# Redesigning a nanobody against an Acidobacteriota GGDEF domain-containing protein

Our target was a GGDEF domain-containing protein from an Acidobacteriota bacterium.

Target sequence: MELESIPAYSGFRGGQVGQPYNEAAFRHFLHVDRRRAERSTRSLLLVLVAVRQSAGRSAKLTDATAAALFRGLDACVREVDFVGWYREGHVAAAVLPQGVKAAGEVTHLVAERVLRALKKLLPAEQSRNVRVRVVRLGGRVRI

Starting nanobody, numbered sequentially along the chain: QVQLQESGGGLVQAGGSLRLSCAASGNTSITFVMGWYRQAPGKEREFVAAIIDDGGTGYADSVKGRFTISRDNAKNTVYLQMNSLKPEDTAVYYCASSGFLYWGQGTQVTVSS

The predicted pose of the binder on its target:
């Protein structure tokens, strides 16, 4: 997939509430970060957040819920490189650069901490159904 | 940019204790995750312990029960209390922050039998 022609896109990057990257832009910048990591010992954490429906599928998020998730991701993880849609309207995501491949203990801590922060920001029904997954991405692994 | 300064290393007998400190300066926010890695000669750096900004902690199995990581956000400082030290704990200990993008210079811990 060629990503070199994607227009410049200003997205939300820590510190202030703003527009998260749409799915296309998020995938582009994730790919760029992975290519950079392939040239070093560095890696990435991909934090994925969704709200589960009763049938096990992710819910389509309202604008208010999405804004809360992105604000929580950015505030909770100060070193977020960027946030945006992993799957538009359904799965919010953040990319965290890592100097070395994260230990499993660290990924677990990150997932739990993000979950705690989001549960404080969401109404009880959504809080009950919010799910967080943290994926380690190495420098030579493609999505 | 953040600067990290480790201290507290040294020579200690097996069964002894040491407390390492890591002071952060520059961009003075304690980062989301801070932690300790160690590297013995001829080996790769190995995870020791991590602490997250709300106090959650995680440990490598080899140090669980013997080492305690803590942080003082007012002082921008992270500590590693190391008890019941073994010769196998001999290594350079590195403090790291910001997803392990920023590292200190390391402090030597040597545990004699």
């Amino acid at each position: 997939m060629e990503l070199e022609s994607i227009p410049a896109y200003s997205g939300f990057r820590g510190g202030q509430v703003g527009q998260p990257y749409n799915e296309a832009a998020f995938r582009h910048f994730l790919h760029v970060d992975r290519r950079r990591a392939e040239r070093s010992t560095r890696s990435l954490l991909l934090v994925l957040v969704a709200v589960r429906q009763s049938a096990g599928r992710s819910a389509k998020l309202t604008d208010a819920t999405a804004a809360a998730l992105f604000r929580g991701l950015d505030a909770c993880v100060r070193e977020v490189d960027f946030v945006g849609w992993y799957r538009e309207g359904h799965v919010a995501a953040a990319v965290l650069p890592q100097g070395v491949k994260a230990a499993g203990e660290v990924t677990h801590l990150v997932a739990e901490r993000v979950l705690r922060a989001l549960k404080k920001l969401l109404p009880a029904e959504q809080s009950r159904n919010v799910r967080v997954r943290v994926v380690r991405l190495g420098g030579r692994v493609r999505i | 940019q953040v600067q990290l300064q480790e201290s507290g290393g040294g020579l200690v007998q097996a069964g002894g204790s040491l407390r390492l400190s890591c002071a952060a300066s520059g961009n003075t926010s304690i980062t989301f995750v801070m932690g300790w890695y160690r590297q013995a000669p001829g080996k790769e750096r190995e995870f020791v312990a991590a602490i997250i900004d709300d106090g959650g902690t995680g440990y490598a199995d080899s140090v669980k029960g013997r080492f305690t990581i803590s942080r003082d956000n007012a002082k921008n400082t992270v500590y590693l209390q190391m008890n019941s030290l073994k010769p196998e704990d001999t290594a350079v200990y590195y403090c790291a922050s910001s997803g392990f993008l920023y590292w200190g210079q390391g402090t030597q811990v040597t545990v004699s039998s």

Every structure and binding effect you will meet here was computed, not measured.

## F100Y

We began in CDR3 with F100Y, a far weaker predicted hit than the starting design. The binder's Phe100 had rested against the target's Val100 and Val106, but with tyrosine the complex could not be modelled reliably. Tyrosine adds only a hydroxyl, so one plausible reading is that this hydrophobic spot had neither room nor a partner for it.

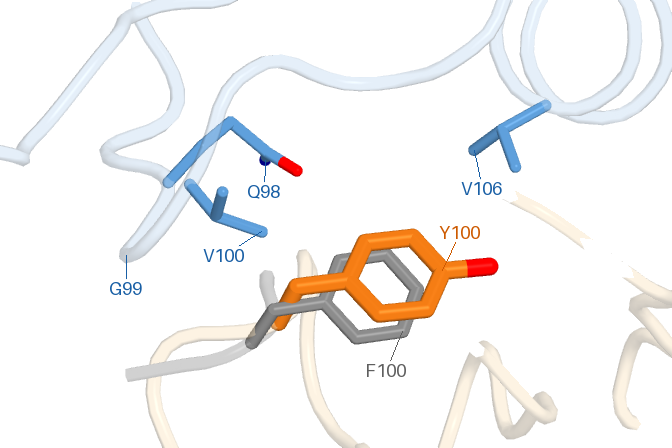
F100Y near target Gln98, Gly99, Val100 and Val106, with the old side chain in gray, the new one in orange and target residues in blue. Here and below, any dashes link polar atoms that lie close in one sampled model; the discussion ignores those that don't recur across predictions.

## S29L

The binder bearing S29L underperformed the starting design in the prediction. Ser29, in CDR1, had just grazed the target's Arg78, and leucine made no consistent contact at all. So little was lost that the contacts hardly explain the decline.

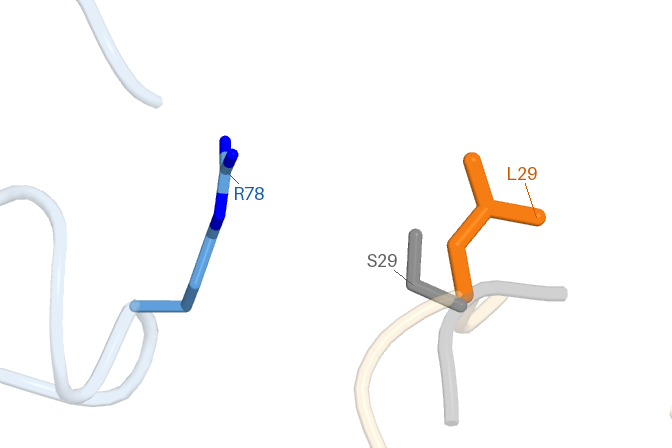
S29L beside target Arg78.

## F32W/T57G/G99S

The bottom line on F32W/T57G/G99S was much poorer predicted binding. In CDR1, Phe32 had lain against the target's Cys76, Val77, Val110 and Arg113. In CDR2, Thr57 had brushed target Leu109, and in CDR3, the binder's Gly99 had formed a backbone-to-backbone hydrogen bond with the target's own Gly99. The variant had no dependable binding geometry, and we could not tell which substitution was responsible.

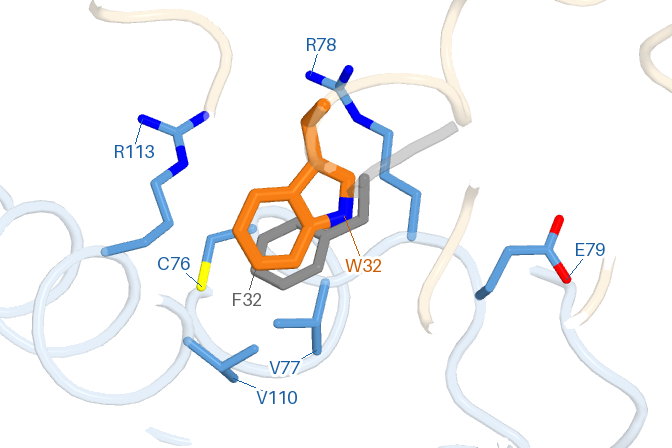
The F32W substitution among target Cys76, Val77, Arg78, Glu79, Val110 and Arg113.

## S29V

With S29V installed, the binder was expected to be greatly inferior to the starting design. Where serine had lightly met target Arg78, valine left the whole placement uncertain. Both hydrophobic replacements had now fared poorly, which suggested that this part of the loop preferred something small and polar.

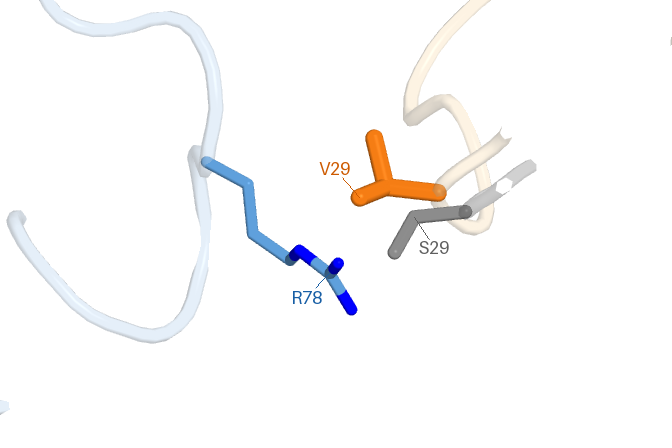
S29V beside target Arg78.

## V33L

The binder with V33L was a stronger predicted hit than the starting design and became the best design so far. Val33, in CDR1, had only skimmed the target's Val106 and Val110, whereas leucine settled against Val106. Its extra carbon probably helped it reach the hydrophobic face of that helix.

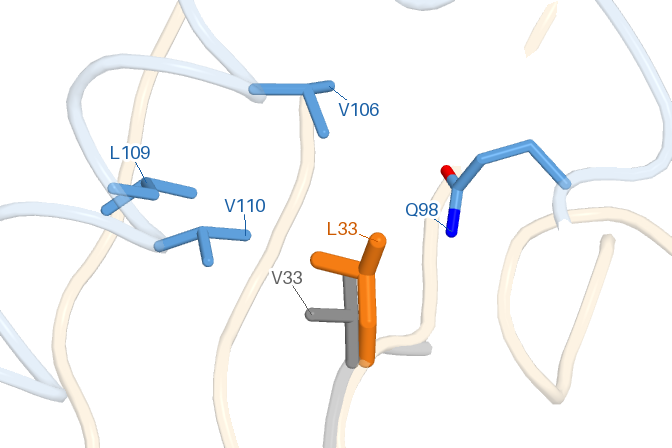
V33L with target Gln98, Val106, Leu109 and Val110.

## I52V

The binder bearing I52V outperformed the best design so far in the modelling, so we carried it forward along with V33L. Ile52, in CDR2, had contacted the target's Leu109, Val110 and Arg113. Valine kept Leu109 and Arg113 but let go of Val110. Notice that the design improved while losing a contact. The shorter side chain may have eased crowding, though the contacts alone do not show that.

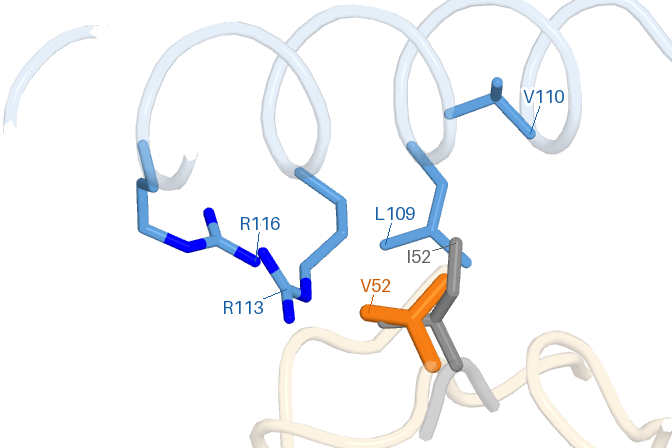
I52V with target Leu109, Val110, Arg113 and Arg116.

## D53F

For D53F, the bottom line was a steep drop in predicted binding relative to the best design so far. Asp53, in CDR2, had formed a salt bridge with the target's Arg113, and phenylalanine found no lasting partner. An aromatic ring can stack on arginine, but here it apparently could not stand in for the negative charge.

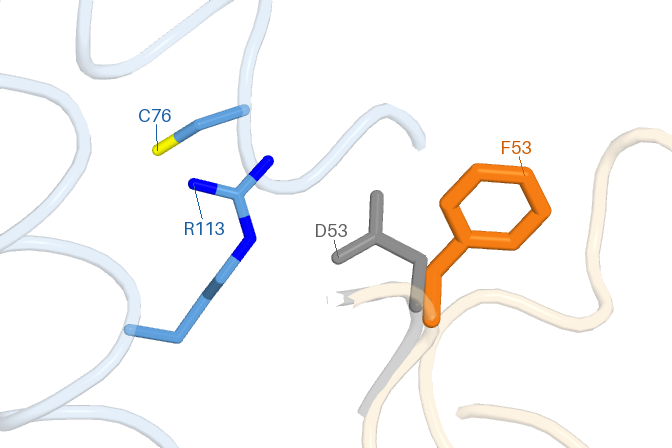
D53F with target Cys76 and Arg113.

## A50W

With A50W in place, the model gave us a binder far inferior to the best design so far. Ala50, in CDR2, had sat at the edge of contact with the target's Val106 and Leu109. Tryptophan yielded no trustworthy complex, most likely because the gap was too small for an indole ring.

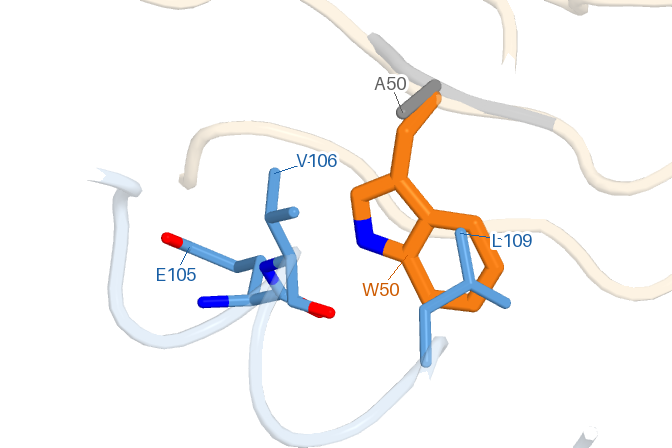
A50W, laid onto the earlier design's pose, with target Glu105, Val106 and Leu109.

## I30G

The binder with I30G was a predicted hit comparable to the best design so far, which stayed as it was. Ile30, in CDR1, had leaned on the target's Glu79, and glycine retained only a faint touch. Since removing the whole side chain mattered so little, that contact probably contributed little.

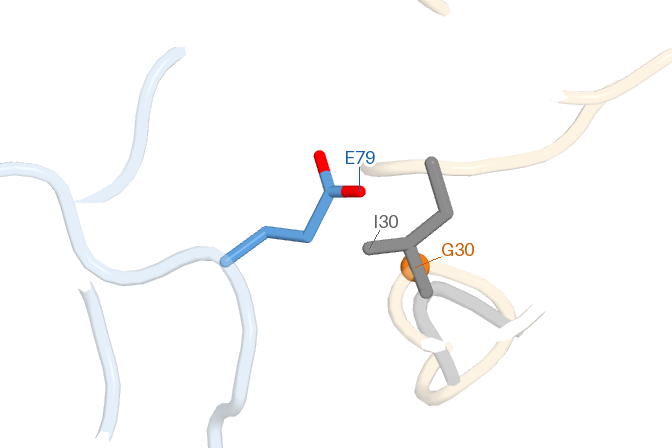
I30G beside target Glu79.

## F32L/G58P/L101R

The binder bearing F32L/G58P/L101R was computed to fall far short of the best design so far. Phe32 had covered the target's Cys76, Val77 and Arg113, and Gly58, in CDR2, had grazed target Leu109. Leu101, in CDR3, had lain along target Pro97, Gln98 and Gly99. No convincing arrangement emerged for the variant. Losing an aromatic ring, stiffening the backbone or adding a charge could each have done the damage.

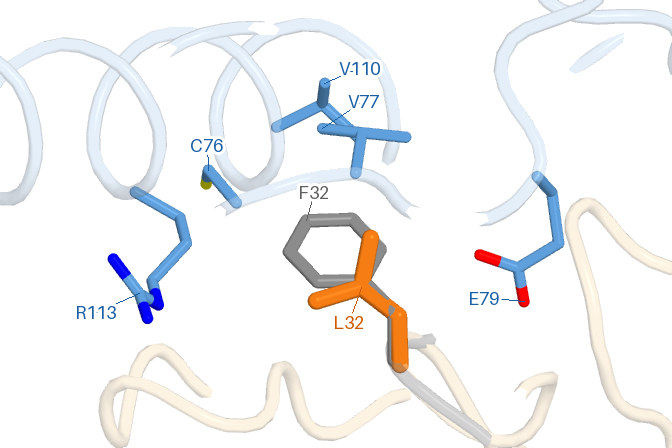
The F32L substitution, laid onto the earlier design's pose, with target Cys76, Val77, Glu79, Val110 and Arg113.

## V52N/D53E/G99Q

V52N/D53E/G99Q came down to much poorer predicted binding than the best design so far. The binder's Val52 had contacted target Leu109 and Arg113, Asp53 had paired with that arginine, and Gly99 had supplied the backbone hydrogen bond. The variant could not be placed with any certainty. It made a hydrophobic contact polar, lengthened the acid and put a long side chain on a glycine, and these effects could not be separated.

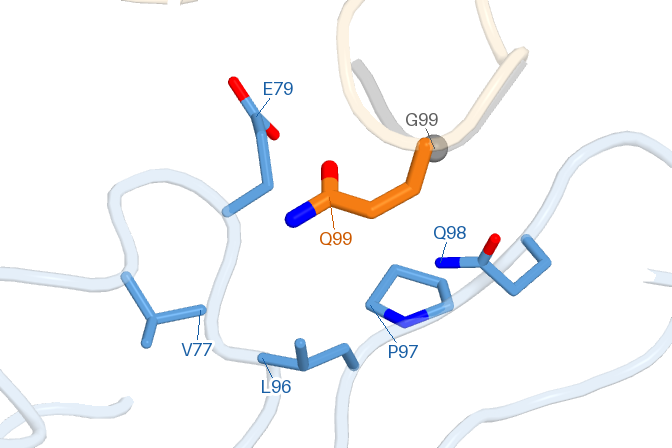
The G99Q substitution with target Val77, Glu79, Leu96, Pro97 and Gln98.

## F32W

With F32W installed by itself, the binder was predicted to be equivalent to the best design so far, and we did not keep it. Phenylalanine had contacted the target's Cys76, Val77 and Arg113. Tryptophan gave up Cys76, added Arg78 and Val110, and hydrogen-bonded to Glu79. Those additions brought no net gain, but the site evidently accepted a larger ring, so tryptophan alone seemed unlikely to explain the earlier F32W/T57G/G99S result.

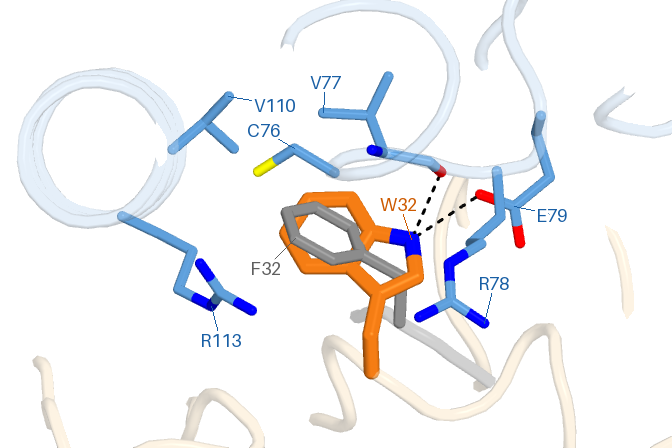
F32W among target Cys76, Val77, Arg78, Glu79, Val110 and Arg113.

## F32W/G99N/L101F

The binder with F32W/G99N/L101F was a stronger predicted hit and took over as the best design so far. Trp32 now lay against the target's Val77, Arg78 and Leu96, leaving behind phenylalanine's contacts with Cys76 and Arg113. Asn99 preserved the backbone bond to target Gly99, nestled against Leu96 and Gln98, and added a hydrogen bond to Gln98. Phe101 kept leucine's contacts with target Pro97, Gln98 and Gly99 and also reached Arg42.

Because F32W alone had been neutral, the gain presumably involved the fuller fit of CDR3 along this stretch of the target. We could not credit either CDR3 substitution individually, or rule out cooperation with the tryptophan.

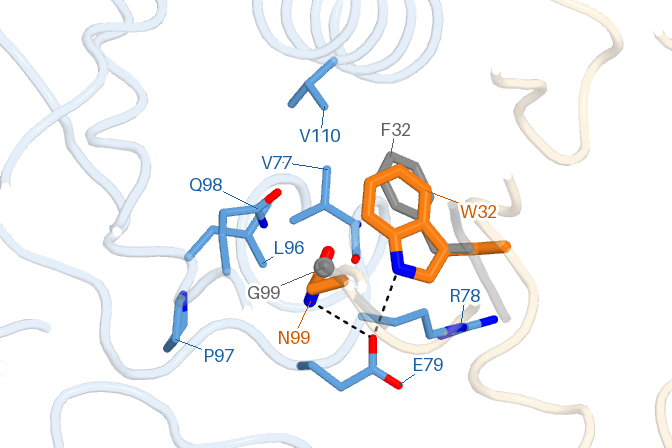
The F32W and G99N substitutions with target Val77, Arg78, Glu79, Leu96, Pro97, Gln98 and Val110.

## G58Y

The binder bearing G58Y badly underperformed the best design so far in the prediction. Gly58 had made only glancing contact with target Leu109, and with tyrosine no reliable complex was found. Glycine may have been needed here for close approach to the helix, or for the shape of the binder's own backbone.

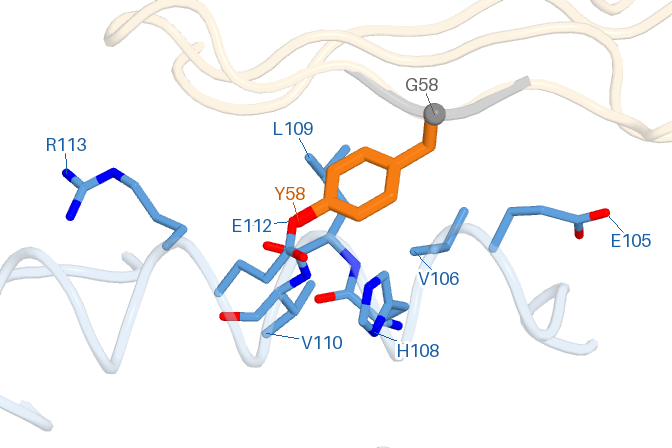
G58Y, laid onto the earlier design's pose, with target Glu105, Val106, His108, Leu109, Val110, Glu112 and Arg113.

## I30E

The bottom line on I30E was predicted binding essentially unaffected, so the best design so far kept its isoleucine. Glutamate touched the target's Glu79 as isoleucine had, although this brought two negative charges close together. Taken with I30G, that suggested a forgiving position, perhaps exposed enough for water to soften the repulsion.

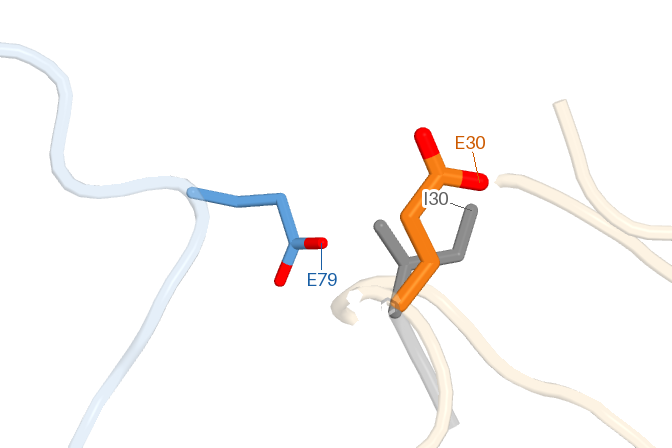
I30E beside target Glu79.

## G58D

With G58D installed, the binder was expected to be much worse than the best design so far. Aspartate pressed against the target's His108 and Leu109, where glycine had merely skimmed Leu109. Elsewhere, the binder's Asn99 lost its hydrogen bond to target Gln98, and the binder's Asp61 no longer sat near the like-charged target Glu105. Such distant changes suggested a shift of the whole binder, consistent with position 58 having little room for a side chain.

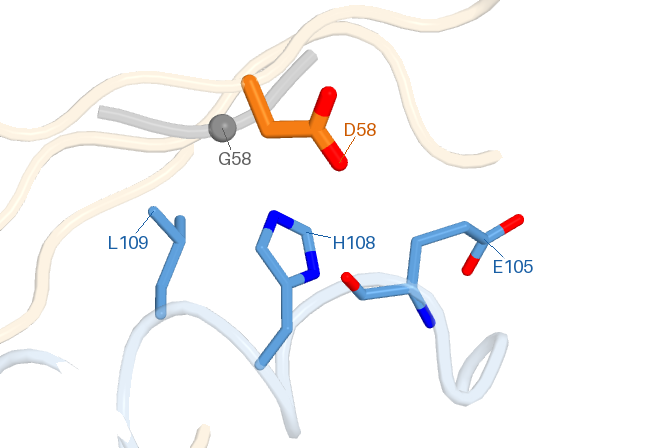
G58D with target Glu105, His108 and Leu109.

## S29E/W32I/L33F

The binder with S29E/W32I/L33F was a far weaker predicted hit than the best design so far. Glu29, like serine, only brushed the target's Arg78, while Ile32 held on to target Val77 and Arg78 but lost Leu96. Leu33 had by now been only lightly touching target Val106, Leu109 and Val110, and Phe33 bore on Leu109, Val110 and Arg113.

The effects spread. The binder's Asp54 stopped lying against target Arg113, and Asn99 left Leu96, contacting Glu79 and hydrogen-bonding to the backbones of Glu79 and Pro97. The new bonds evidently did not compensate, and no single substitution could be blamed.

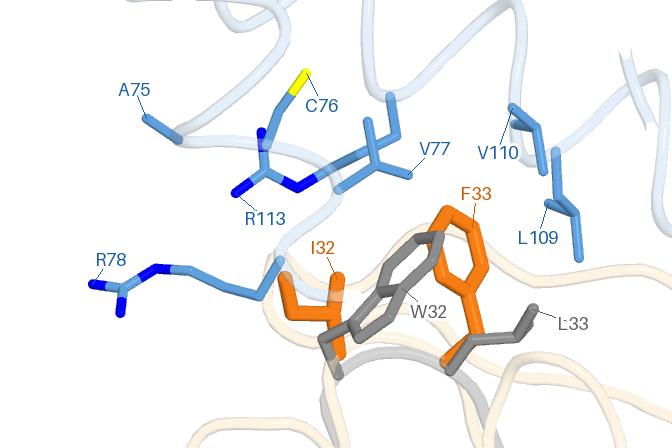
The W32I and L33F substitutions with target Ala75, Cys76, Val77, Arg78, Leu109, Val110 and Arg113.

## The resulting design

The best design overall carried F32W/V33L/I52V/G99N/L101F. It was predicted to bind far better than the starting nanobody, with a confidently modelled interface.

Final sequence: QVQLQESGGGLVQAGGSLRLSCAASGNTSITWLMGWYRQAPGKEREFVAAIVDDGGTGYADSVKGRFTISRDNAKNTVYLQMNSLKPEDTAVYYCASSNFFYWGQGTQVTVSS

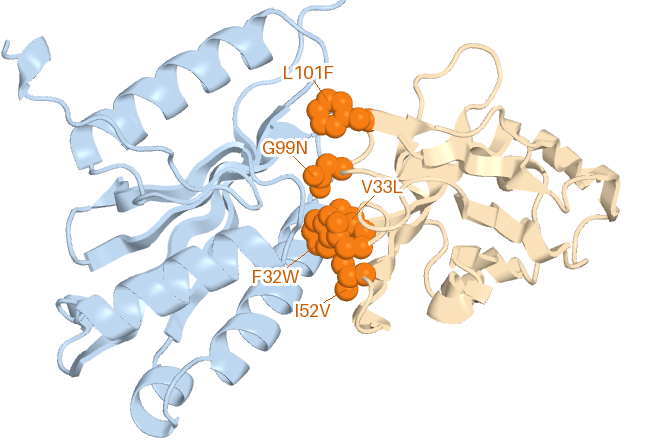
The whole final complex, with the target in pale blue, the binder in pale orange and side chains that differ from the start as orange spheres.

## What this target wants

Along the target helix bearing Val106, Leu109 and Arg113, the predictions favored modest hydrophobic side chains: leucine at binder position 33 and valine at 52. They also favored keeping Asp53, which paired with target Arg113. Its neighbor Asp54 paired with both Arg113 and Arg116, though it was never varied.

Around the target's Val100 and Val106, they favored phenylalanine over tyrosine at binder position 100. The framework's Tyr37, Phe47 and Trp103, also never varied, completed that aromatic surface. Along target residues 96 to 99, the preferred combination was Asn99 and Phe101, with the backbone hydrogen bond intact, together with an aromatic at binder position 32, here a tryptophan against target Val77, Arg78 and Leu96.

Binder position 30 tolerated both substitutions we tried. The predictions argued against hydrophobic replacements for Ser29, a bulky ring in place of Ala50, and replacing Gly58. All three binder residues made only marginal contact with the target, yet the modelled interface favored leaving them small.